# Editing an antibody Fv against a Spirochaetota nucleotidyltransferase domain protein

The target is a nucleotidyltransferase domain-containing protein from a Spirochaetota bacterium: MTTLSSEIKSIRDIIIDEYQPEKIILFGSWSAGTARSDSDIDLMVISDKEQSLPRYKRGLDLRIKLSRISVPKDILFYTSGELNQKDVSKYSLIYKVLSEGKVLYDRKG

The starting Fv, with heavy chain (HC) and light chain (LC) each numbered sequentially, is: VH: QVQLVQSGAEVKKPGSSVKVSCKSSGGTLKNVKLSWVRQAPGQGLDWMGGIETAFGETAYAQKFQGRVTISADIFSNTAYMELNSLTSEDTAVYFCARVRGSPLSLGLDVWGQGTTVTVSS VL: QSALTQPPAVSGTPGQRVTISCSGSDSIIGLGLVNWYQQFPGTAPKLLIYSNNKRPSVVPDRFSGSKSGTSASLAISGLQSEDEAEYYCAATDYSRRAGVFGGGTQLTVL

None of these binders has been made or tested; all structures and binding effects are predictions.

## Design 1: HC K30R + E52S, LC I29M + L33K

HC K30R + E52S with LC I29M + L33K likely favors complex formation, and this design becomes the parent, the one that further edits build on. Only LC position 33, in CDR-L1, touches the target steadily. Its leucine lies against target D17 and E18, while the lysine rests on E18 alone, where a positive charge plausibly suits the acidic surface. HC F55 also settles against target R12, I16 and Y105, although LC G30 loses a backbone hydrogen bond to target R68. No single edit can take the credit.

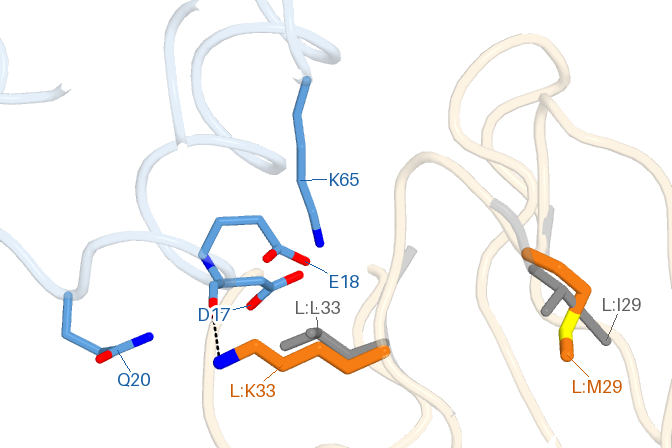
LC L33K + I29M near target D17, E18 and K65, with old side chains gray, new ones orange and target residues blue. These views use one predicted model apiece and draw its polar contacts as dashes; the discussion ignores those that don't recur across predictions.

## Design 2: HC F55Y, LC G30A + L31P + Y94N

For HC F55Y with LC G30A + L31P + Y94N, the predicted outcome is a large loss of affinity. No reliable pose emerges, so we can reason only from the parent. There LC Y94, in CDR-L3, covers target D13 and I14 and hydrogen-bonds to D17, a reach asparagine lacks. Proline could also distort CDR-L1 where LC L31 meets target I14, K65 and R68.

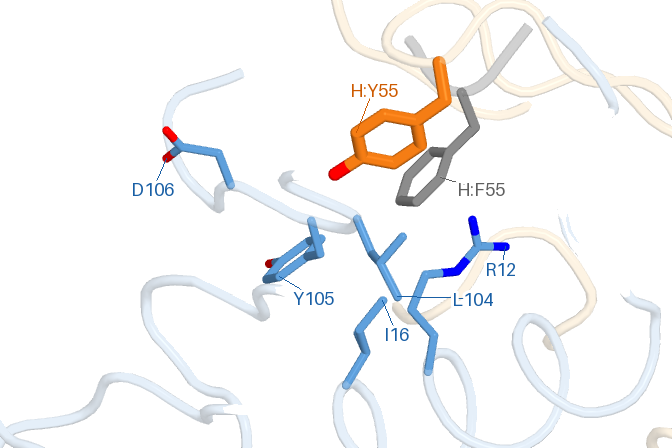
HC F55Y beside target R12, I16 and Y105.

## Design 3: HC S102M, LC G30Y

With HC S102M and LC G30Y, we expect a looser binder than the parent. HC S102, in CDR-H3, sits against target D13 and I16 and hydrogen-bonds to D17 through both backbone and side chain. Methionine touches D17 but makes neither bond. The new LC tyrosine reaches target R68, while neighboring LC L31 loses its contact with target I14 and its backbone bond to K65. The added bulk seems a poor trade for these interactions.

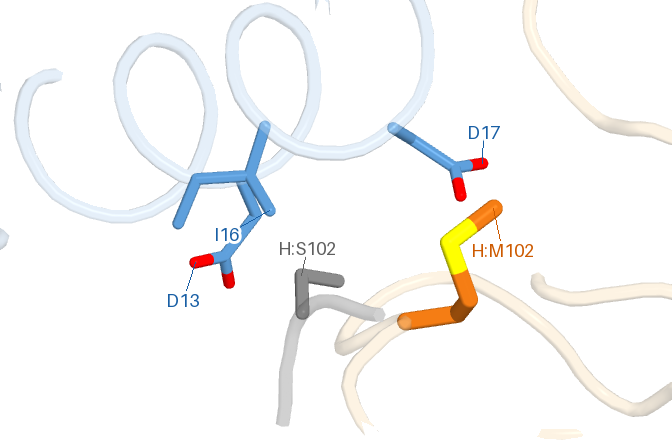
HC S102M beside target D13, I16 and D17.

## Design 4: HC F55Q + S102K, LC L31S + Y94I

The Fv carrying HC F55Q + S102K and LC L31S + Y94I is predicted to grip the target far less tightly. It cannot be placed with confidence. The edits remove the HC S102 and LC Y94 hydroxyls that bond to target D17 and turn two hydrophobic contact residues polar, so several causes are possible.

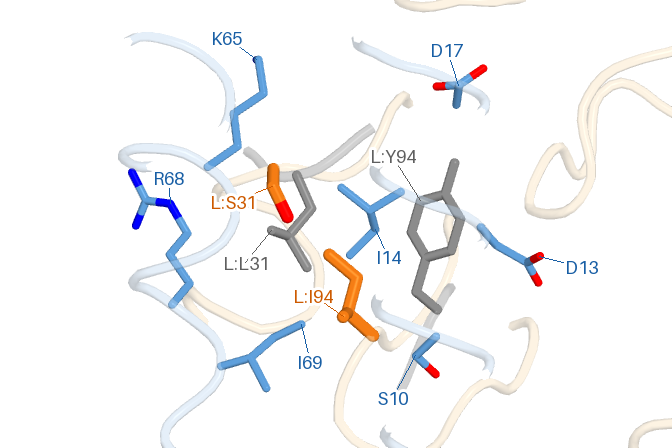
LC Y94I + L31S near target S10, D13, I14, D17 and R68.

## Design 5: HC G56L, LC G32R + Y94K + R97N

HC G56L with LC G32R + Y94K + R97N likely disfavors complex formation strongly, and the pose is uncertain. Neither glycine makes much contact in the parent, but LC R97 runs along target S6 and K9, hydrogen-bonds to S10 and forms a salt bridge with D13. Replacing it together with LC Y94 probably strips CDR-L3 of its hold on this helix.

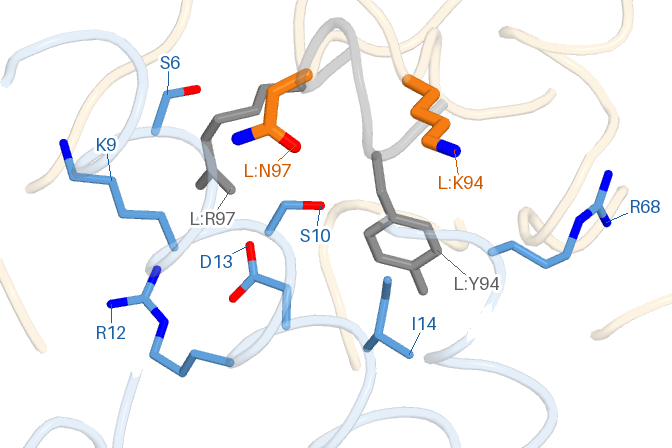
LC R97N + Y94K along target S6, K9, S10, D13 and I14.

## Design 6: HC F55Y + S105P, LC Y94W + R97G

The prediction for HC F55Y + S105P with LC Y94W + R97G is a steep drop in affinity. There is no trustworthy complex to inspect. Tryptophan keeps LC position 94 aromatic but lacks the hydroxyl that meets target D17, and glycine cannot replace the salt bridge to target D13. The proline may also strain CDR-H3.

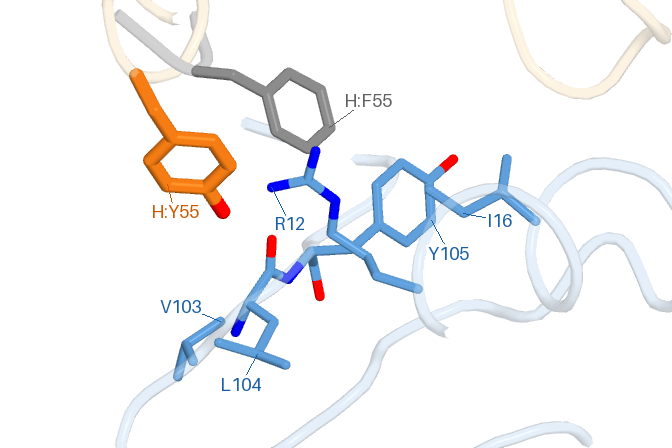
HC F55Y near target R12, I16, L104 and Y105.

## Design 7: HC F55L + V99T

HC F55L + V99T gives a binder computed to be tighter than the parent, and it becomes the new parent. In CDR-H2, leucine gives up the phenylalanine's packing against target R12, I16 and Y105 and only grazes R12 and L104. HC position 99 has no steady contact before or after. The gains lie elsewhere: HC N31 hydrogen-bonds to the target R107 backbone and touches G109, and LC K33 forms a salt bridge with target E18. The loops may be settling more favorably, through either edit or both.

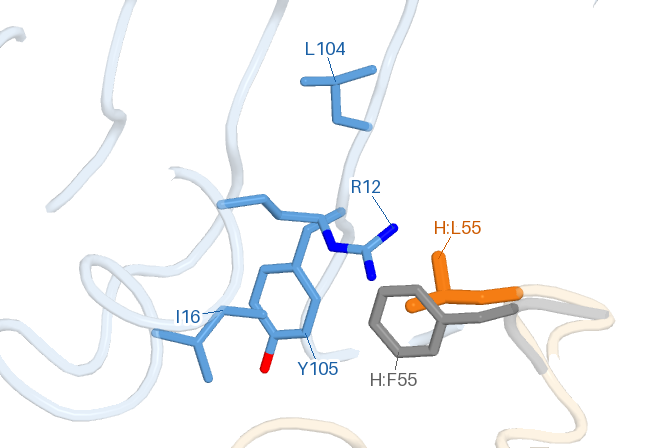
HC F55L beside target R12, I16, L104 and Y105.

## Design 8: HC K33F + S102W

The HC K33F + S102W form is expected to hold the target much more loosely. HC position 33 makes no steady contact with either side chain. Tryptophan merely brushes target I16 and D17, losing the serine's hydrogen bonds to D17, which suggests that the ring is too large to sit where serine does. HC L55 gains some packing, apparently too little to compensate.

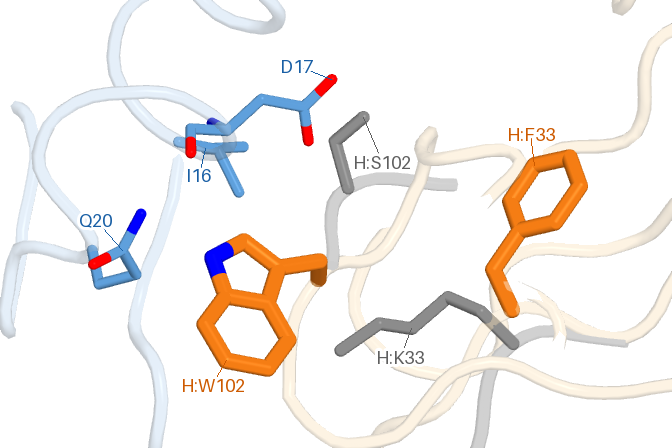
HC S102W + K33F near target I16, D17 and Q20, with the parent overlaid on the new pose.

## Design 9: HC N31W, LC L31Y

HC N31W with LC L31Y likely works heavily against complex formation. The CDR-H1 tryptophan still touches target G109 but loses the hydrogen bond to the R107 backbone. The LC tyrosine spreads over target I14, K65, R68 and I69, where this parent's leucine meets only R68. The lost bond may matter, but the contacts do not explain so large a drop.

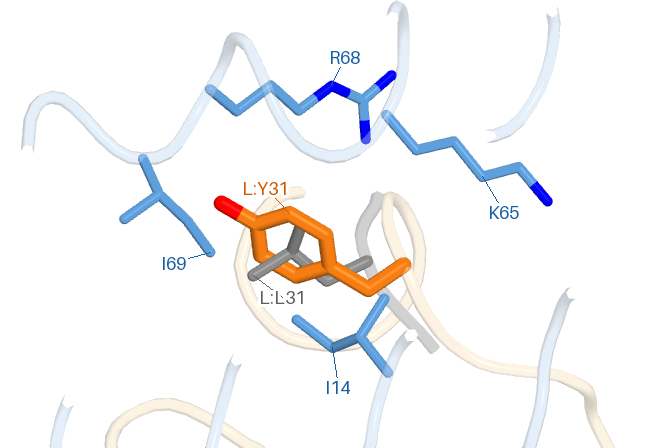
LC L31Y beside target I14, K65, R68 and I69.

## Design 10: LC D26S + Y94T

For LC D26S + Y94T, the computed result is a major loss of affinity. Serine gives up the CDR-L1 salt bridge to target R68. Threonine keeps the backbone hydrogen bond to target S10 but none of the tyrosine's contacts with D13, I14 and D17. The pose shifts and HC N31 releases the target's C-terminal end, so shortening these side chains seems to unseat more than the light chain.

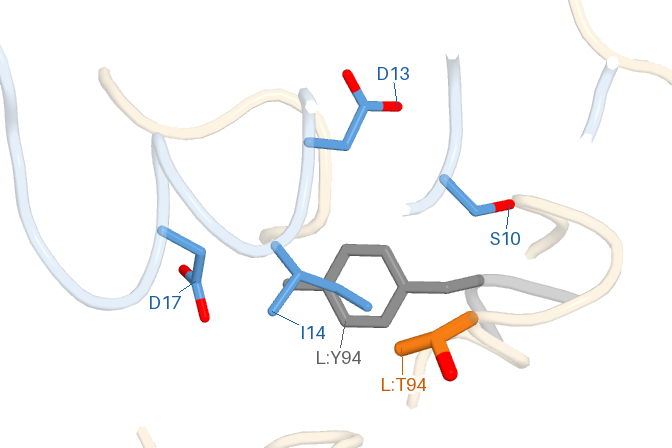
LC Y94T beside target S10, D13, I14 and D17.

## Design 11: HC E57D + P103L, LC Y94D + R97K

With HC E57D + P103L and LC Y94D + R97K, the Fv is modelled as a far looser binder than the parent, with no dependable pose. HC E57D and LC R97K keep their charges but have less reach toward their salt-bridge partners, target R12 and D13 respectively. LC Y94D would put an acid near target D13 and D17, where repulsion is plausible.

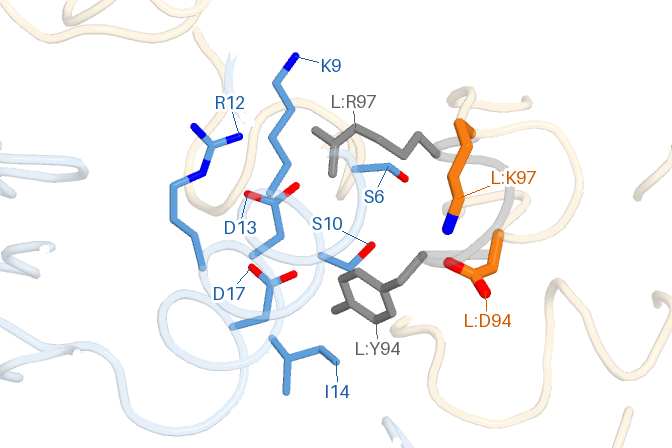
LC R97K + Y94D along target K9, S10, D13, I14 and D17.

## Design 12: HC K33I + S102H

The HC K33I + S102H form is predicted to grip less tightly. Histidine fits against target D13, I16 and D17 and retains a side-chain hydrogen bond to D17, but the backbone bond is gone. The isoleucine makes no steady contact. HC N31 also loses its contacts and LC K33 its salt bridge, so accommodating the ring may carry a cost elsewhere.

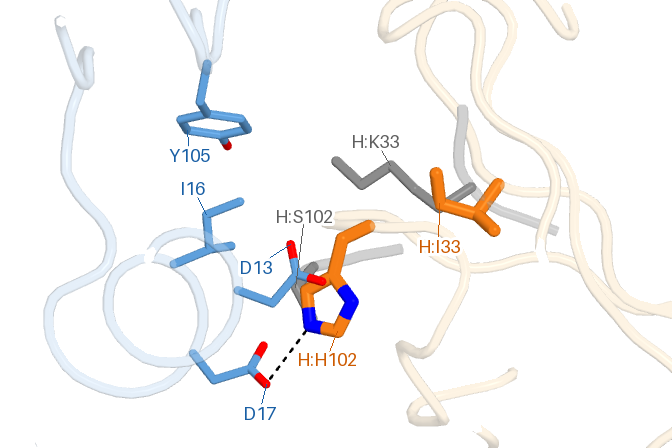
HC S102H + K33I near target D13, I16, D17 and Y105.

## Design 13: HC L55T + L104I, LC L31N + K33R

HC L55T + L104I with LC L31N + K33R likely leaves complex formation about unchanged, and the parent stays. Arginine preserves the salt bridge to target E18, though it approaches the like-charged K65. HC T55 has no steady contact, HC I104 leans on target D13, and LC N31 touches target I14 instead of R68. Either these positions are tolerant or the effects cancel.

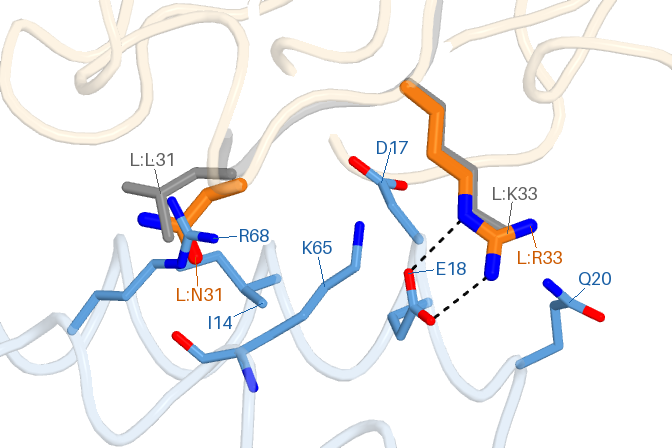
LC L31N + K33R near target I14, E18, K65 and R68.

## Design 14: HC E57M + S105P

The expected outcome of HC E57M + S105P is a large loss of affinity, and no convincing pose appears. In the parent, HC E57 lies against target K9 and pairs with R12, a salt bridge that neutral methionine cannot make. HC S105 only skims target D17, but a proline there could reshape CDR-H3.

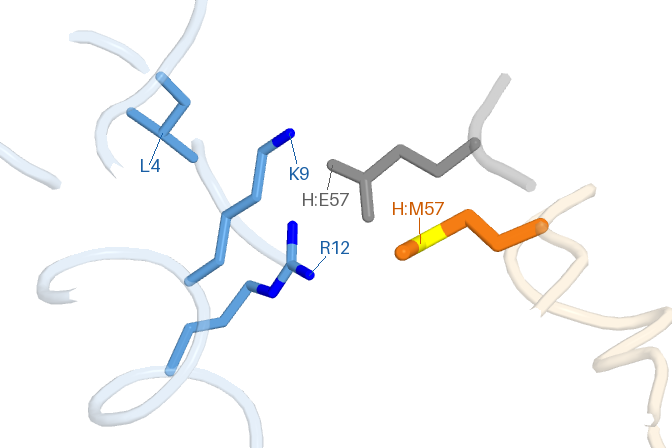
HC E57M near target L4, K9 and R12.

## Design 15: HC E57Y + L104T

HC E57Y + L104T yields a much weaker predicted binder than the parent. The Fv adopts a different pose, with the tyrosine hydrogen-bonding to target D74 and resting on L76. The salt bridge to target R12 is gone, as is the faint contact of HC L104 with target D13. This suggests that the glutamate helps set the binding orientation.

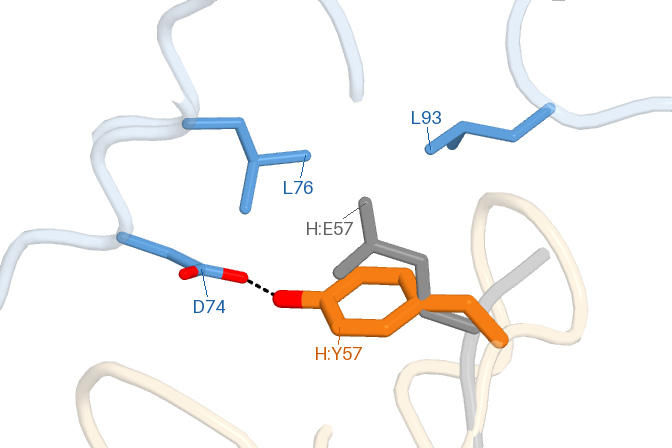
HC E57Y near target D74, L76 and L93, with the parent overlaid on the new pose.

## Design 16: HC A54V + L104P

The HC A54V + L104P form is computed to hold the target less firmly. Valine reaches target Y105, where alanine only grazes G109, and proline loses the leucine's light touch on target D13. The pose shifts: HC L55 gains packing, but HC N31 leaves target R107 and G109, and HC E57 leaves target K9. These losses apparently outweigh the new contacts.

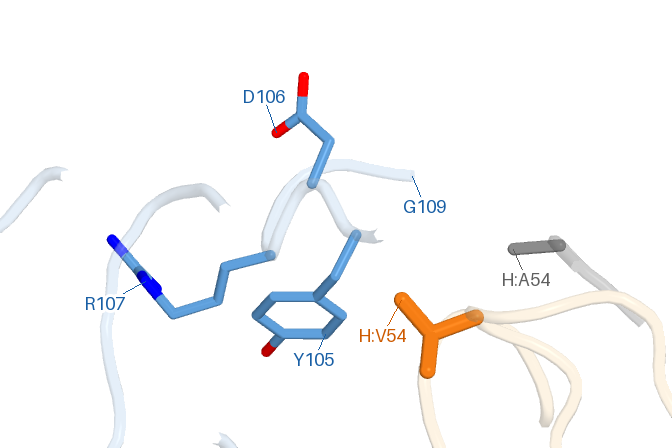
HC A54V near target Y105, D106, R107 and G109.

## Design 17: HC L55Y, LC K33L

HC L55Y with LC K33L likely disfavors complex formation. The tyrosine lies against target Y105, while HC N31 slips off target G109. The restored LC leucine covers target D17 and E18 but cannot form the salt bridge. That fits a preference for a positive charge here, although the tyrosine may share the blame.

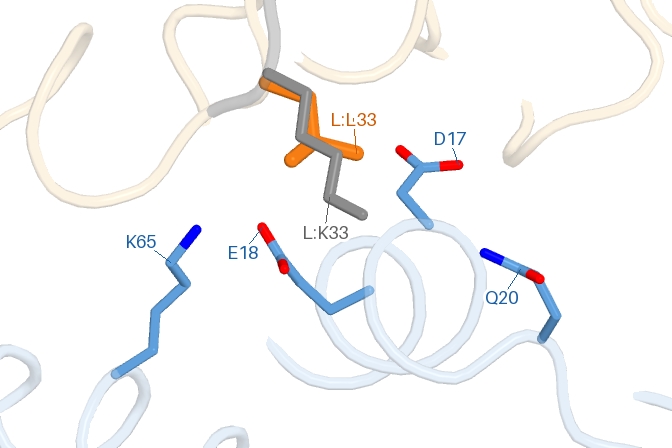
LC K33L beside target D17, E18, Q20 and K65.

## The final design and what this target wants

Design 7 is the best overall, carrying HC K30R + E52S + F55L + V99T and LC I29M + L33K. Its interface is confidently modelled, and it is predicted to bind far better than the starting Fv.

Its sequence is: VH: QVQLVQSGAEVKKPGSSVKVSCKSSGGTLRNVKLSWVRQAPGQGLDWMGGISTALGETAYAQKFQGRVTISADIFSNTAYMELNSLTSEDTAVYFCARTRGSPLSLGLDVWGQGTTVTVSS VL: QSALTQPPAVSGTPGQRVTISCSGSDSIMGLGKVNWYQQFPGTAPKLLIYSNNKRPSVVPDRFSGSKSGTSASLAISGLQSEDEAEYYCAATDYSRRAGVFGGGTQLTVL

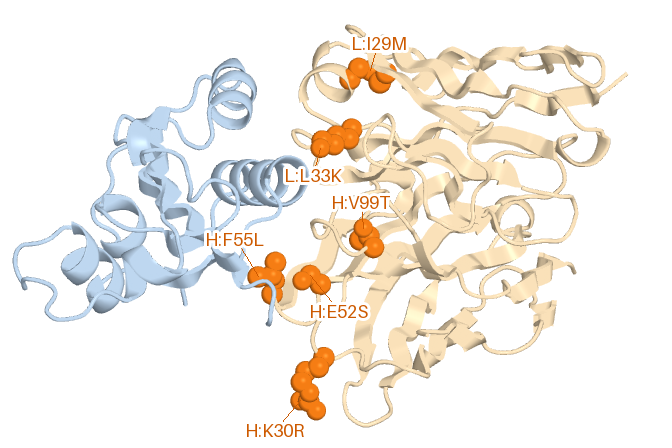
The final complex, with the target pale blue, the binder pale orange and side chains that differ from the start as orange spheres.

The predictions favor a binder that matches the charges and hydrogen-bonding groups along the target helix from K9 to E18. Target D17 is best served by a small serine at HC 102 and a tyrosine at LC 94, whose ring also covers target D13 and I14. Around them, the favored salt bridges join glutamate at HC 57 to target R12, arginine at LC 97 to target D13, and lysine or perhaps arginine at LC 33 to target E18. At the edges, HC N31 bonds to the target R107 backbone and LC D26 pairs with target R68. Because every design combines edits, these individual roles remain inferences.

HC 55, HC 104 and LC 31 appear to accept some modestly sized substitutes. The predictions argue against enlarging HC S102, replacing LC Y94, LC R97 or HC E57 even with similar residues, and introducing prolines into the contact loops. They also warn against buying extra packing, such as against target Y105, at the price of an existing hydrogen bond or salt bridge.